Client: The target is DNA polymerase subunit beta from the TACK group, possibly just one domain of it: MKYDDILEEVKRYLGRLSKRVEVKEAYLFGSTARGDRLMSSDVDLLIISPSVENMRPDERIRLVHTAWKYRLPADIFILTPAEFEYLKDKSVVLRDASKYWVKIL

The starting antibody Fv is: VH: QVQLQESGPGLVKPSQTLSLTCSFSGFSLSTSNYGVGWIRQPSGKGLEWLAHIDDEDEKAYNPSLKSRLTISKDTSKNQVSLKITSVTAADTAVYFCAHIGSLTRSFDYWGQGTLVTVSS VL: DIQMTQSTSSLSASVGDRVTITCRASQSGVAMYNWYQQKPGKAVKLLIYYASNLASGVPSRFSGSGSGTDYTLTISSLQQEDFATYFCQQSYEDIFTFGQGTKLEIK

A model of the two together, with the target as the first chain:
Amino acid sequence: MKYDDILEEVKRYLGRLSKRVEVKEAYLFGSTARGDRLMSSDVDLLIISPSVENMRPDERIRLVHTAWKYRLPADIFILTPAEFEYLKDKSVVLRDASKYWVKIL
Amino acid sequence: QVQLQESGPGLVKPSQTLSLTCSFSGFSLSTSNYGVGWIRQPSGKGLEWLAHIDDEDEKAYNPSLKSRLTISKDTSKNQVSLKITSVTAADTAVYFCAHIGSLTRSFDYWGQGTLVTVSS
Amino acid sequence: DIQMTQSTSSLSASVGDRVTITCRASQSGVAMYNWYQQKPGKAVKLLIYYASNLASGVPSRFSGSGSGTDYTLTISSLQQEDFATYFCQQSYEDIFTFGQGTKLEIK
């Protein structure tokens, strides 16, 4: 599937998710964002929402994946703005992703 | 430029079906993450959301009016239609259609409104 | 059944005043809150979305705040063109609910 088709599906997903939580920012990362996407590569999303402050990790996993309807597998992470600011420089994953991620929202 | 224009009958008799059309430009419901909603305002009163439809053909209705409302779209014509059955004087209002930014969950562009009067 | 309450239906104020309009939701939960301005003969205008984000083209004298069930719209220095009716609105899932409106009138 082309990159533009993936981006369209991600935007529709964010619309569905926004019915439940405020989507303040969203980033596409991983091999899709780098442009080295292979046929079976996962979709990697980071979502920033103040609405999840009181949600446990398992609740967040259910929230973000319930709205995902696309056939490709997705790794979807959701953080509060405060968690994002704290982890931005401390997480190896976030530091690496921030070098090439695509801001969708 | 996002623009929306309502059209309707002006006058409708009680018990009839009110049909409204929203014609819009500057966006599409075929390939975008947007919606169109209907809101009404009786004279001197507040705003009441009625229904909306999005680019995925997902529909929602005000629960208090749901049994009387039908929303539909014609994507090729850039139109959204609303029908309200069994109208009474309580349905006399200015009817607005508005663009919905799905990611903002807000009515960010509105039409000018069209007055519908329900009278014998 | 969610209700949005604007307890003040009308306010009188003078140019230059700081004005605060309040809105209360009947239940708390994960929802989004917006503010709109309506003037006679003009299209309704979005002012604030997600409680505190200023919509495009809206003057910086407008601000929104709040949490839980209590939300406010503030105009820091009222201008002549700000005399209008203001509505709060909740978005929860696919349901949109407006407050009754607060009319801001010249004193």

Consultant: Nothing here is measured; all structures and effects on binding are computed predictions.

Client: Numbering each chain sequentially, with H: for heavy, L: for light and no prefix for the target, take H:T31→Y + H:S102→H. H:T31 grazes E8, and the backbone of H:S102 hydrogen-bonds to S18. True or false: this makes the antibody a weaker binder.

Consultant: True, it is predicted to become weaker. The variant has no reliable placement on the target, so its contacts are unknown. Both changes put rings where small side chains sit, which may crowd the interface, but neither can be blamed individually. The starting design remains the parent.

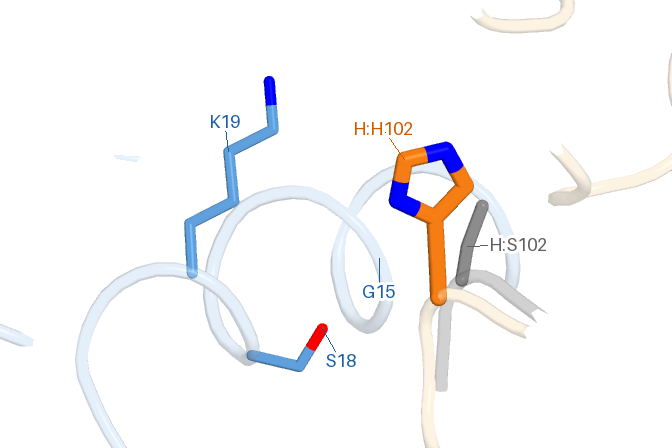
H:S102→H beside target G15, S18 and K19, with the old side chain gray, the new one orange and target residues blue. The close-ups each come from a single predicted structure, whose polar contacts are dashed; the discussion ignores those that don't recur across predictions.

Client: H:D55 forms a salt bridge with R12. L:E93 lies against R20, pairs with its charge and makes a backbone-to-backbone hydrogen bond with K19. I'm worried H:D55→A + L:E93→R might wreck binding. Should I be?

Consultant: Yes, binding is predicted to worsen greatly, and no dependable complex emerges. Alanine cannot form the first salt bridge, and arginine turns the second into a meeting of positive charges. This basic patch probably needs acidic partners, though each change's share is unknown. The parent stays.

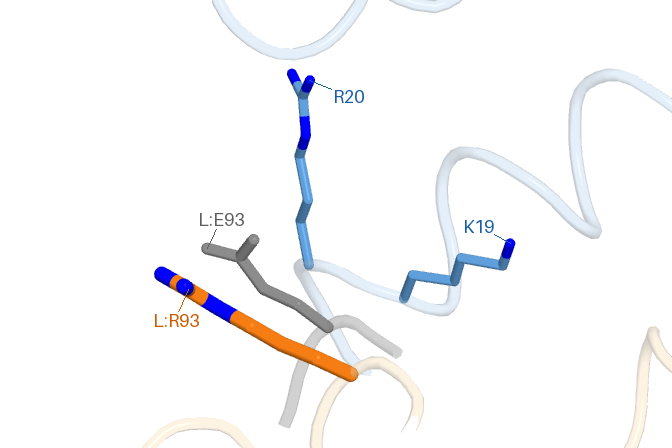
L:E93→R with target K19 and R20.

Client: L:Y50, in CDR-L2, rests against E22. Tell me if L:Y50→H compromises binding.

Consultant: It doesn't; it strengthens predicted binding. Histidine still lies against E22 and adds a hydrogen bond to it. The smaller ring plausibly places a donor nitrogen near the carboxylate while preserving the contact. This variant becomes the parent.

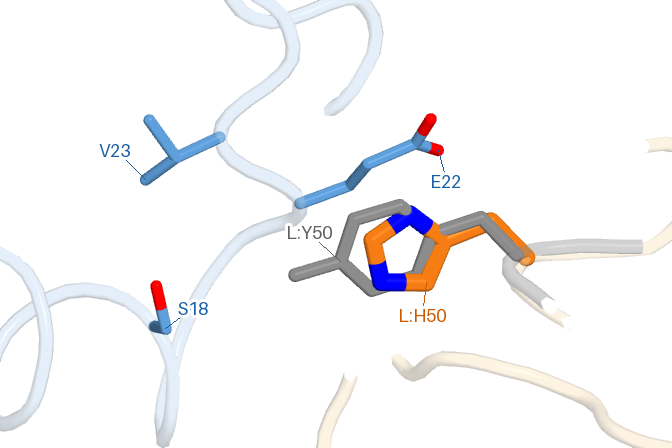
L:Y50→H with target S18, E22 and V23.

Client: In this parent, H:N33 leans on K11 and hydrogen-bonds to the backbone of K11 and R12, while H:S102 only brushes G15 and S18. Should H:N33→D + H:S102→I be avoided?

Consultant: Yes, computed binding drops sharply, and the antibody cannot be placed with any certainty. Aspartate lacks the amide that lets asparagine donate a hydrogen bond to a backbone carbonyl, and isoleucine may be too bulky so near the target's helix. Either could be responsible, and neither is kept.

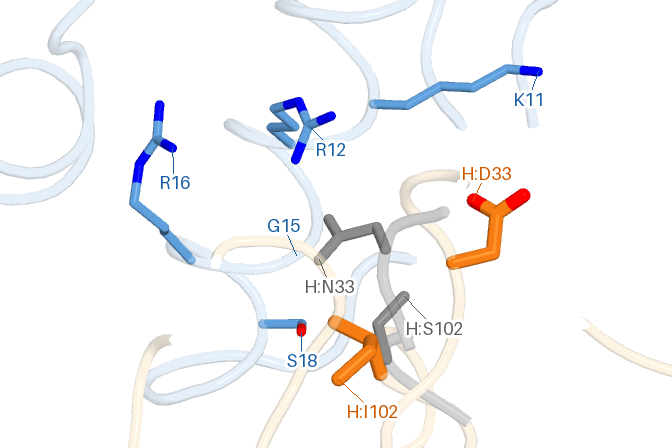
H:N33→D + H:S102→I with target K11, R12, G15, R16 and S18.

Client: L:M32, in CDR-L1, currently sits against E22. Does the antibody bind the target better with L:M32→R?

Consultant: No, it is expected to bind worse. The arginine hydrogen-bonds to the backbone of S18 and V21, with no salt bridge to E22. Those bonds may not repay the cost of pulling a charged group out of water and losing methionine's nonpolar contact. Methionine stays.

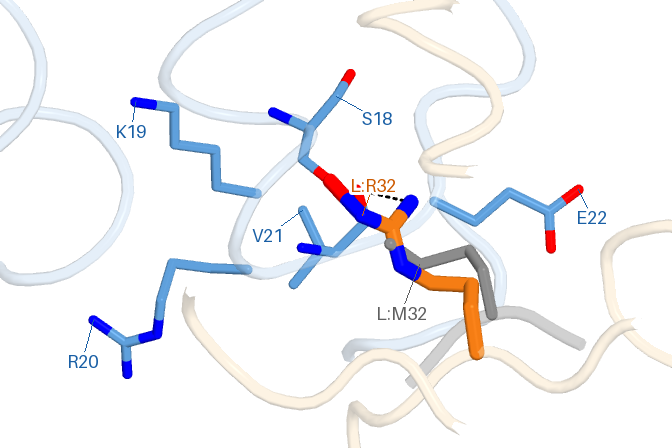
L:M32→R with the target stretch from S18 to E22.

Client: H:G101, in CDR-H3, has no lasting contact with the target. Is the H:G101→N variant predicted to bind more strongly?

Consultant: Yes, it appears to bind more strongly in the prediction. The asparagine makes no consistent contact either, but elsewhere H:S32 gains a hydrogen bond to R12. Replacing a flexible glycine may steady the neighbouring loops, an indirect effect that the contacts cannot confirm. The parent now carries both L:H50 and H:N101.

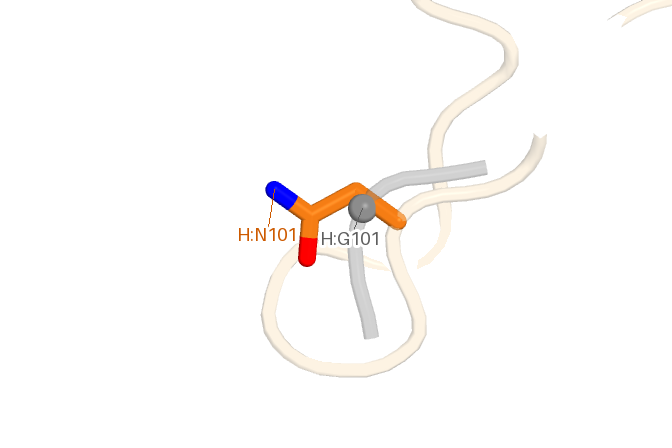
H:G101→N, with no target residue near enough to be drawn.

Client: H:N33 hydrogen-bonds to the backbone of K11, and H:R105 lies along S18 and K19. True or false: H:N33→Q + H:R105→E makes the antibody a weaker binder.

Consultant: True, it is modelled as much weaker, with no trustworthy bound arrangement. Glutamine keeps the amide but is one carbon longer, so it may overshoot the backbone, while glutamate may cover less of the helix than arginine does. This variant cannot separate the two effects, and the parent is unchanged.

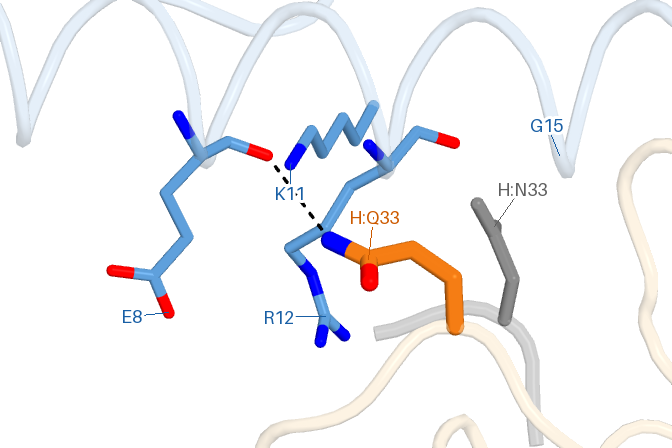
H:N33→Q with target E8, K11, R12 and G15.

Client: L:H50 rests on E22. I'm worried L:H50→D might ruin binding. Should I be?

Consultant: Yes, binding is predicted to worsen severely. There is no reliable structure to inspect, but the likely cause is a negative charge placed beside E22, together with the loss of the ring. Acids suit the target's basic patch, but apparently not this spot. Histidine is retained.

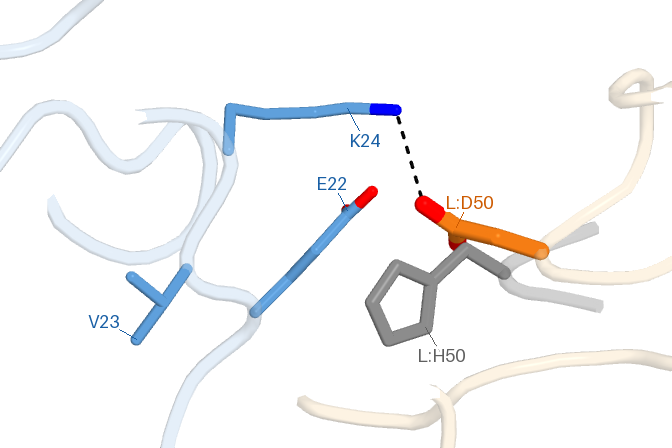
L:H50→D with target E22, V23 and K24.

Client: H:E58 only just reaches K69, and L:Y92 skims K19. Tell me if H:E58→G + L:Y92→N compromises binding.

Consultant: No, predicted binding is intact, at about the parent's level. The glycine has no regular contact, and the asparagine skims K19 as the tyrosine does. Both positions seem peripheral, which would explain why such different side chains are tolerated. With no clear gain, the changes are not carried forward.

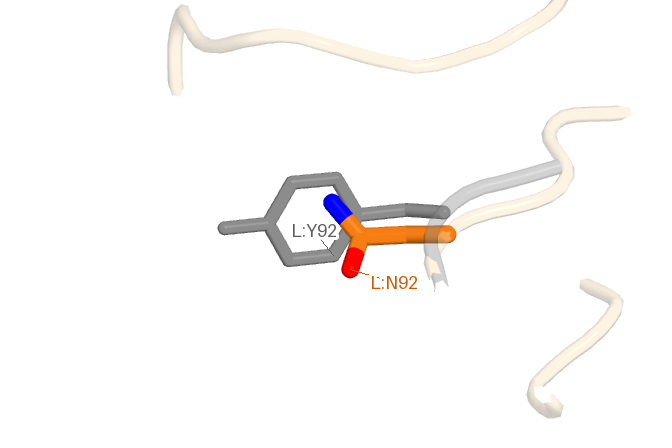
L:Y92→N, with no target residue within drawing range.

Client: H:L103 nestles against the target's L14, and L:H50 against E22. Should H:L103→T + L:H50→S be avoided?

Consultant: Yes, modelled binding drops steeply, and the antibody shifts on the target. Threonine still meets L14 and hydrogen-bonds to the backbone of K11, but serine makes only glancing contact with E22, V23 and K24. L:V30 and L:M32 both lose their hold on V21, and H:R105 ends up near the like charge of K19. The two larger side chains probably help seat the antibody, and a new hydrogen bond does not seem to compensate for shrinking them together. The parent stands.

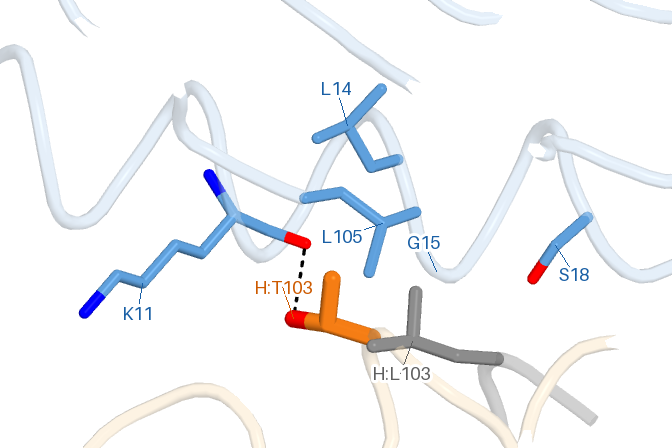
H:L103→T with target K11, L14, G15, S18 and L105.

Client: H:R105 lies across S18 and K19 in the parent. Does the antibody bind better with H:R105→E alone?

Consultant: No, worse, according to the prediction. Glutamate still touches K19 but forms no salt bridge with it and loses S18. Elsewhere, H:D54 gains a salt bridge to K19 and L:D94 settles against it. That lysine may already have enough acids around it, making arginine's reach more useful than another negative charge. Arginine stays. The loss is smaller than when H:N33→Q accompanies this change, suggesting that the glutamine does harm of its own.

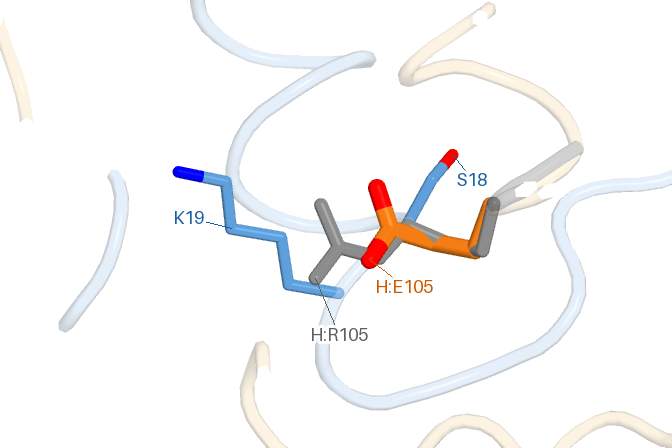
H:R105→E with target S18 and K19.

Client: H:N33 bonds to the K11 backbone, and H:L103 contacts the target's L14. Is the H:N33→E + H:L103→Q variant predicted to bind more strongly?

Consultant: No, its predicted binding is far weaker, and its position on the target is unresolved. Glutamate's side chain cannot donate asparagine's hydrogen bond, and glutamine brings a polar group to a hydrophobic contact. Both are plausible causes, and both changes are dropped.

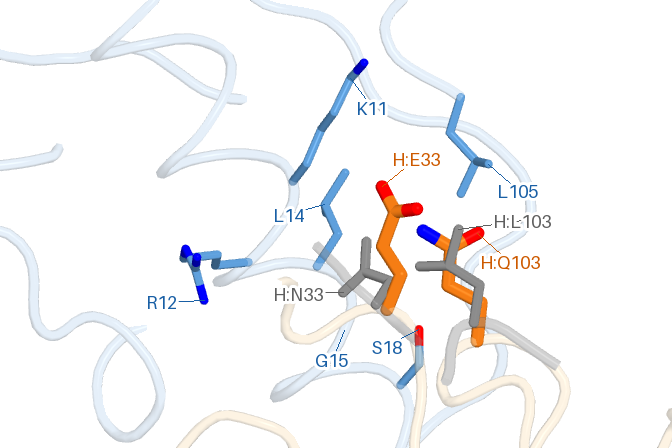
H:N33→E + H:L103→Q with target K11, R12, L14, G15, S18 and L105.

Client: H:E56 lies against R12 and forms a salt bridge with R16, while L:H50 sits on E22. True or false: H:E56→W + L:H50→N makes the antibody a weaker binder.

Consultant: True, it is expected to become much weaker, and no convincing complex appears. Tryptophan puts uncharged bulk beside two target arginines, and asparagine removes the ring next to E22. I suspect the lost salt bridge matters, but this pair does not isolate it. The parent is kept.

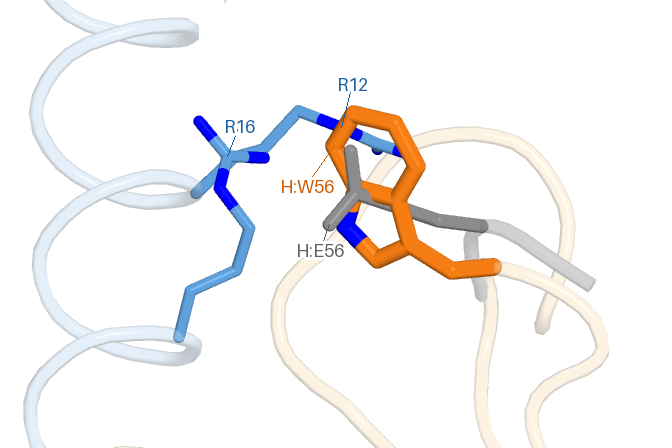
H:E56→W with target R12 and R16.

Client: Neither H:Y34 in CDR-H1 nor H:I100 in CDR-H3 touches the target consistently. Still, I'm worried H:Y34→M + H:I100→L might wreck binding. Should I be?

Consultant: No, the pair is predicted to enhance it. Neither new residue holds a contact with the target, although L:D94 now rests against K19. The contacts do not really explain the gain; a subtle change in how the loops are supported is one possibility. Both changes join the parent, and neither can take sole credit.

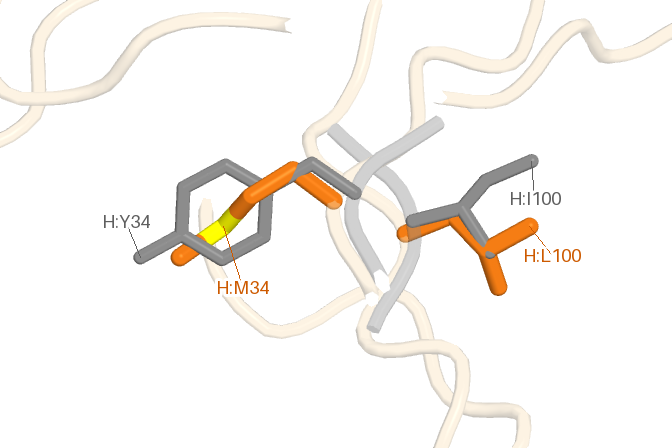
H:Y34→M + H:I100→L, with no target residue close enough to show.

Client: H:N33 still hydrogen-bonds to the backbone of K11. Tell me if H:N33→S compromises binding.

Consultant: Yes, computed binding is compromised. Serine keeps a bond to that backbone, but H:S32 loses its hydrogen bond to R12 and H:L103 loses contact with the target's L105. The shorter side chain may make the bond only by drawing the loops slightly out of place. Asparagine stays.

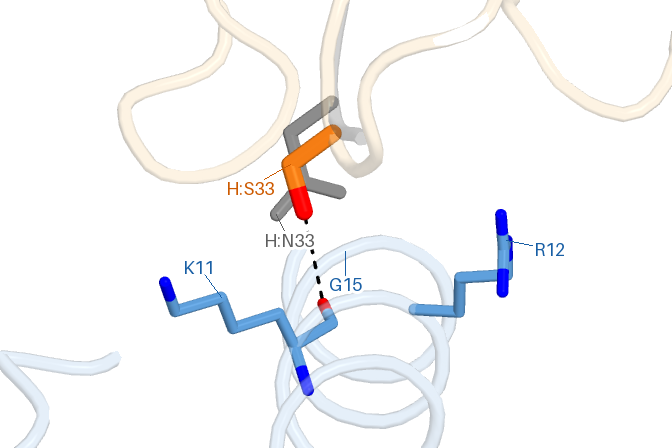
H:N33→S with target K11, R12 and G15.

Client: Which design comes out best overall?

Consultant: The one carrying L:Y50→H + H:G101→N + H:Y34→M + H:I100→L. It is predicted to bind far better than the start, and its interface is modelled with confidence. Its sequence is: VH: QVQLQESGPGLVKPSQTLSLTCSFSGFSLSTSNMGVGWIRQPSGKGLEWLAHIDDEDEKAYNPSLKSRLTISKDTSKNQVSLKITSVTAADTAVYFCAHLNSLTRSFDYWGQGTLVTVSS VL: DIQMTQSTSSLSASVGDRVTITCRASQSGVAMYNWYQQKPGKAVKLLIYHASNLASGVPSRFSGSGSGTDYTLTISSLQQEDFATYFCQQSYEDIFTFGQGTKLEIK

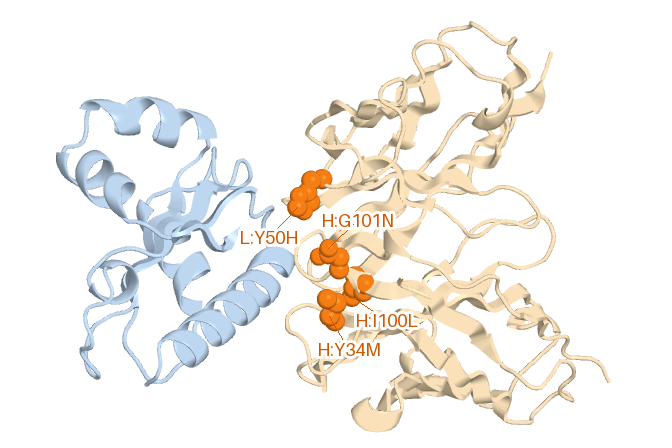
The whole final complex, with the target pale blue, the antibody pale orange and the side chains that differ from the start as orange spheres.

Client: So what does this target want from a binder?

Consultant: The predictions favor acids facing its basic helix: H:D55 with R12, H:E56 with R16, L:E93 with R20 and L:D94 with K19. Small polar residues add hydrogen bonds, H:S32 to E8 and R12, and H:N33 to the K11 backbone. Every variant replacing that asparagine fares worse, although only serine appears alone.

They also favor nonpolar contact, with H:L103 on the target's L14 and L105, and L:V30 and L:M32 on V21. The long side chain of H:R105 suits S18 and K19, and L:H50 is the best partner tried for E22. Loop positions without direct contact matter too, as H:N101 and the pairing of H:M34 with H:L100 suggest.

They argue against an acid beside E22 or in place of H:R105, and against arginine in place of L:M32. On the less direct evidence of paired changes, they also disfavor removing the salt-bridging acids, enlarging H:S102 or making H:L103 polar. An extra hydrogen bond seems a poor trade when it costs the close fit around it.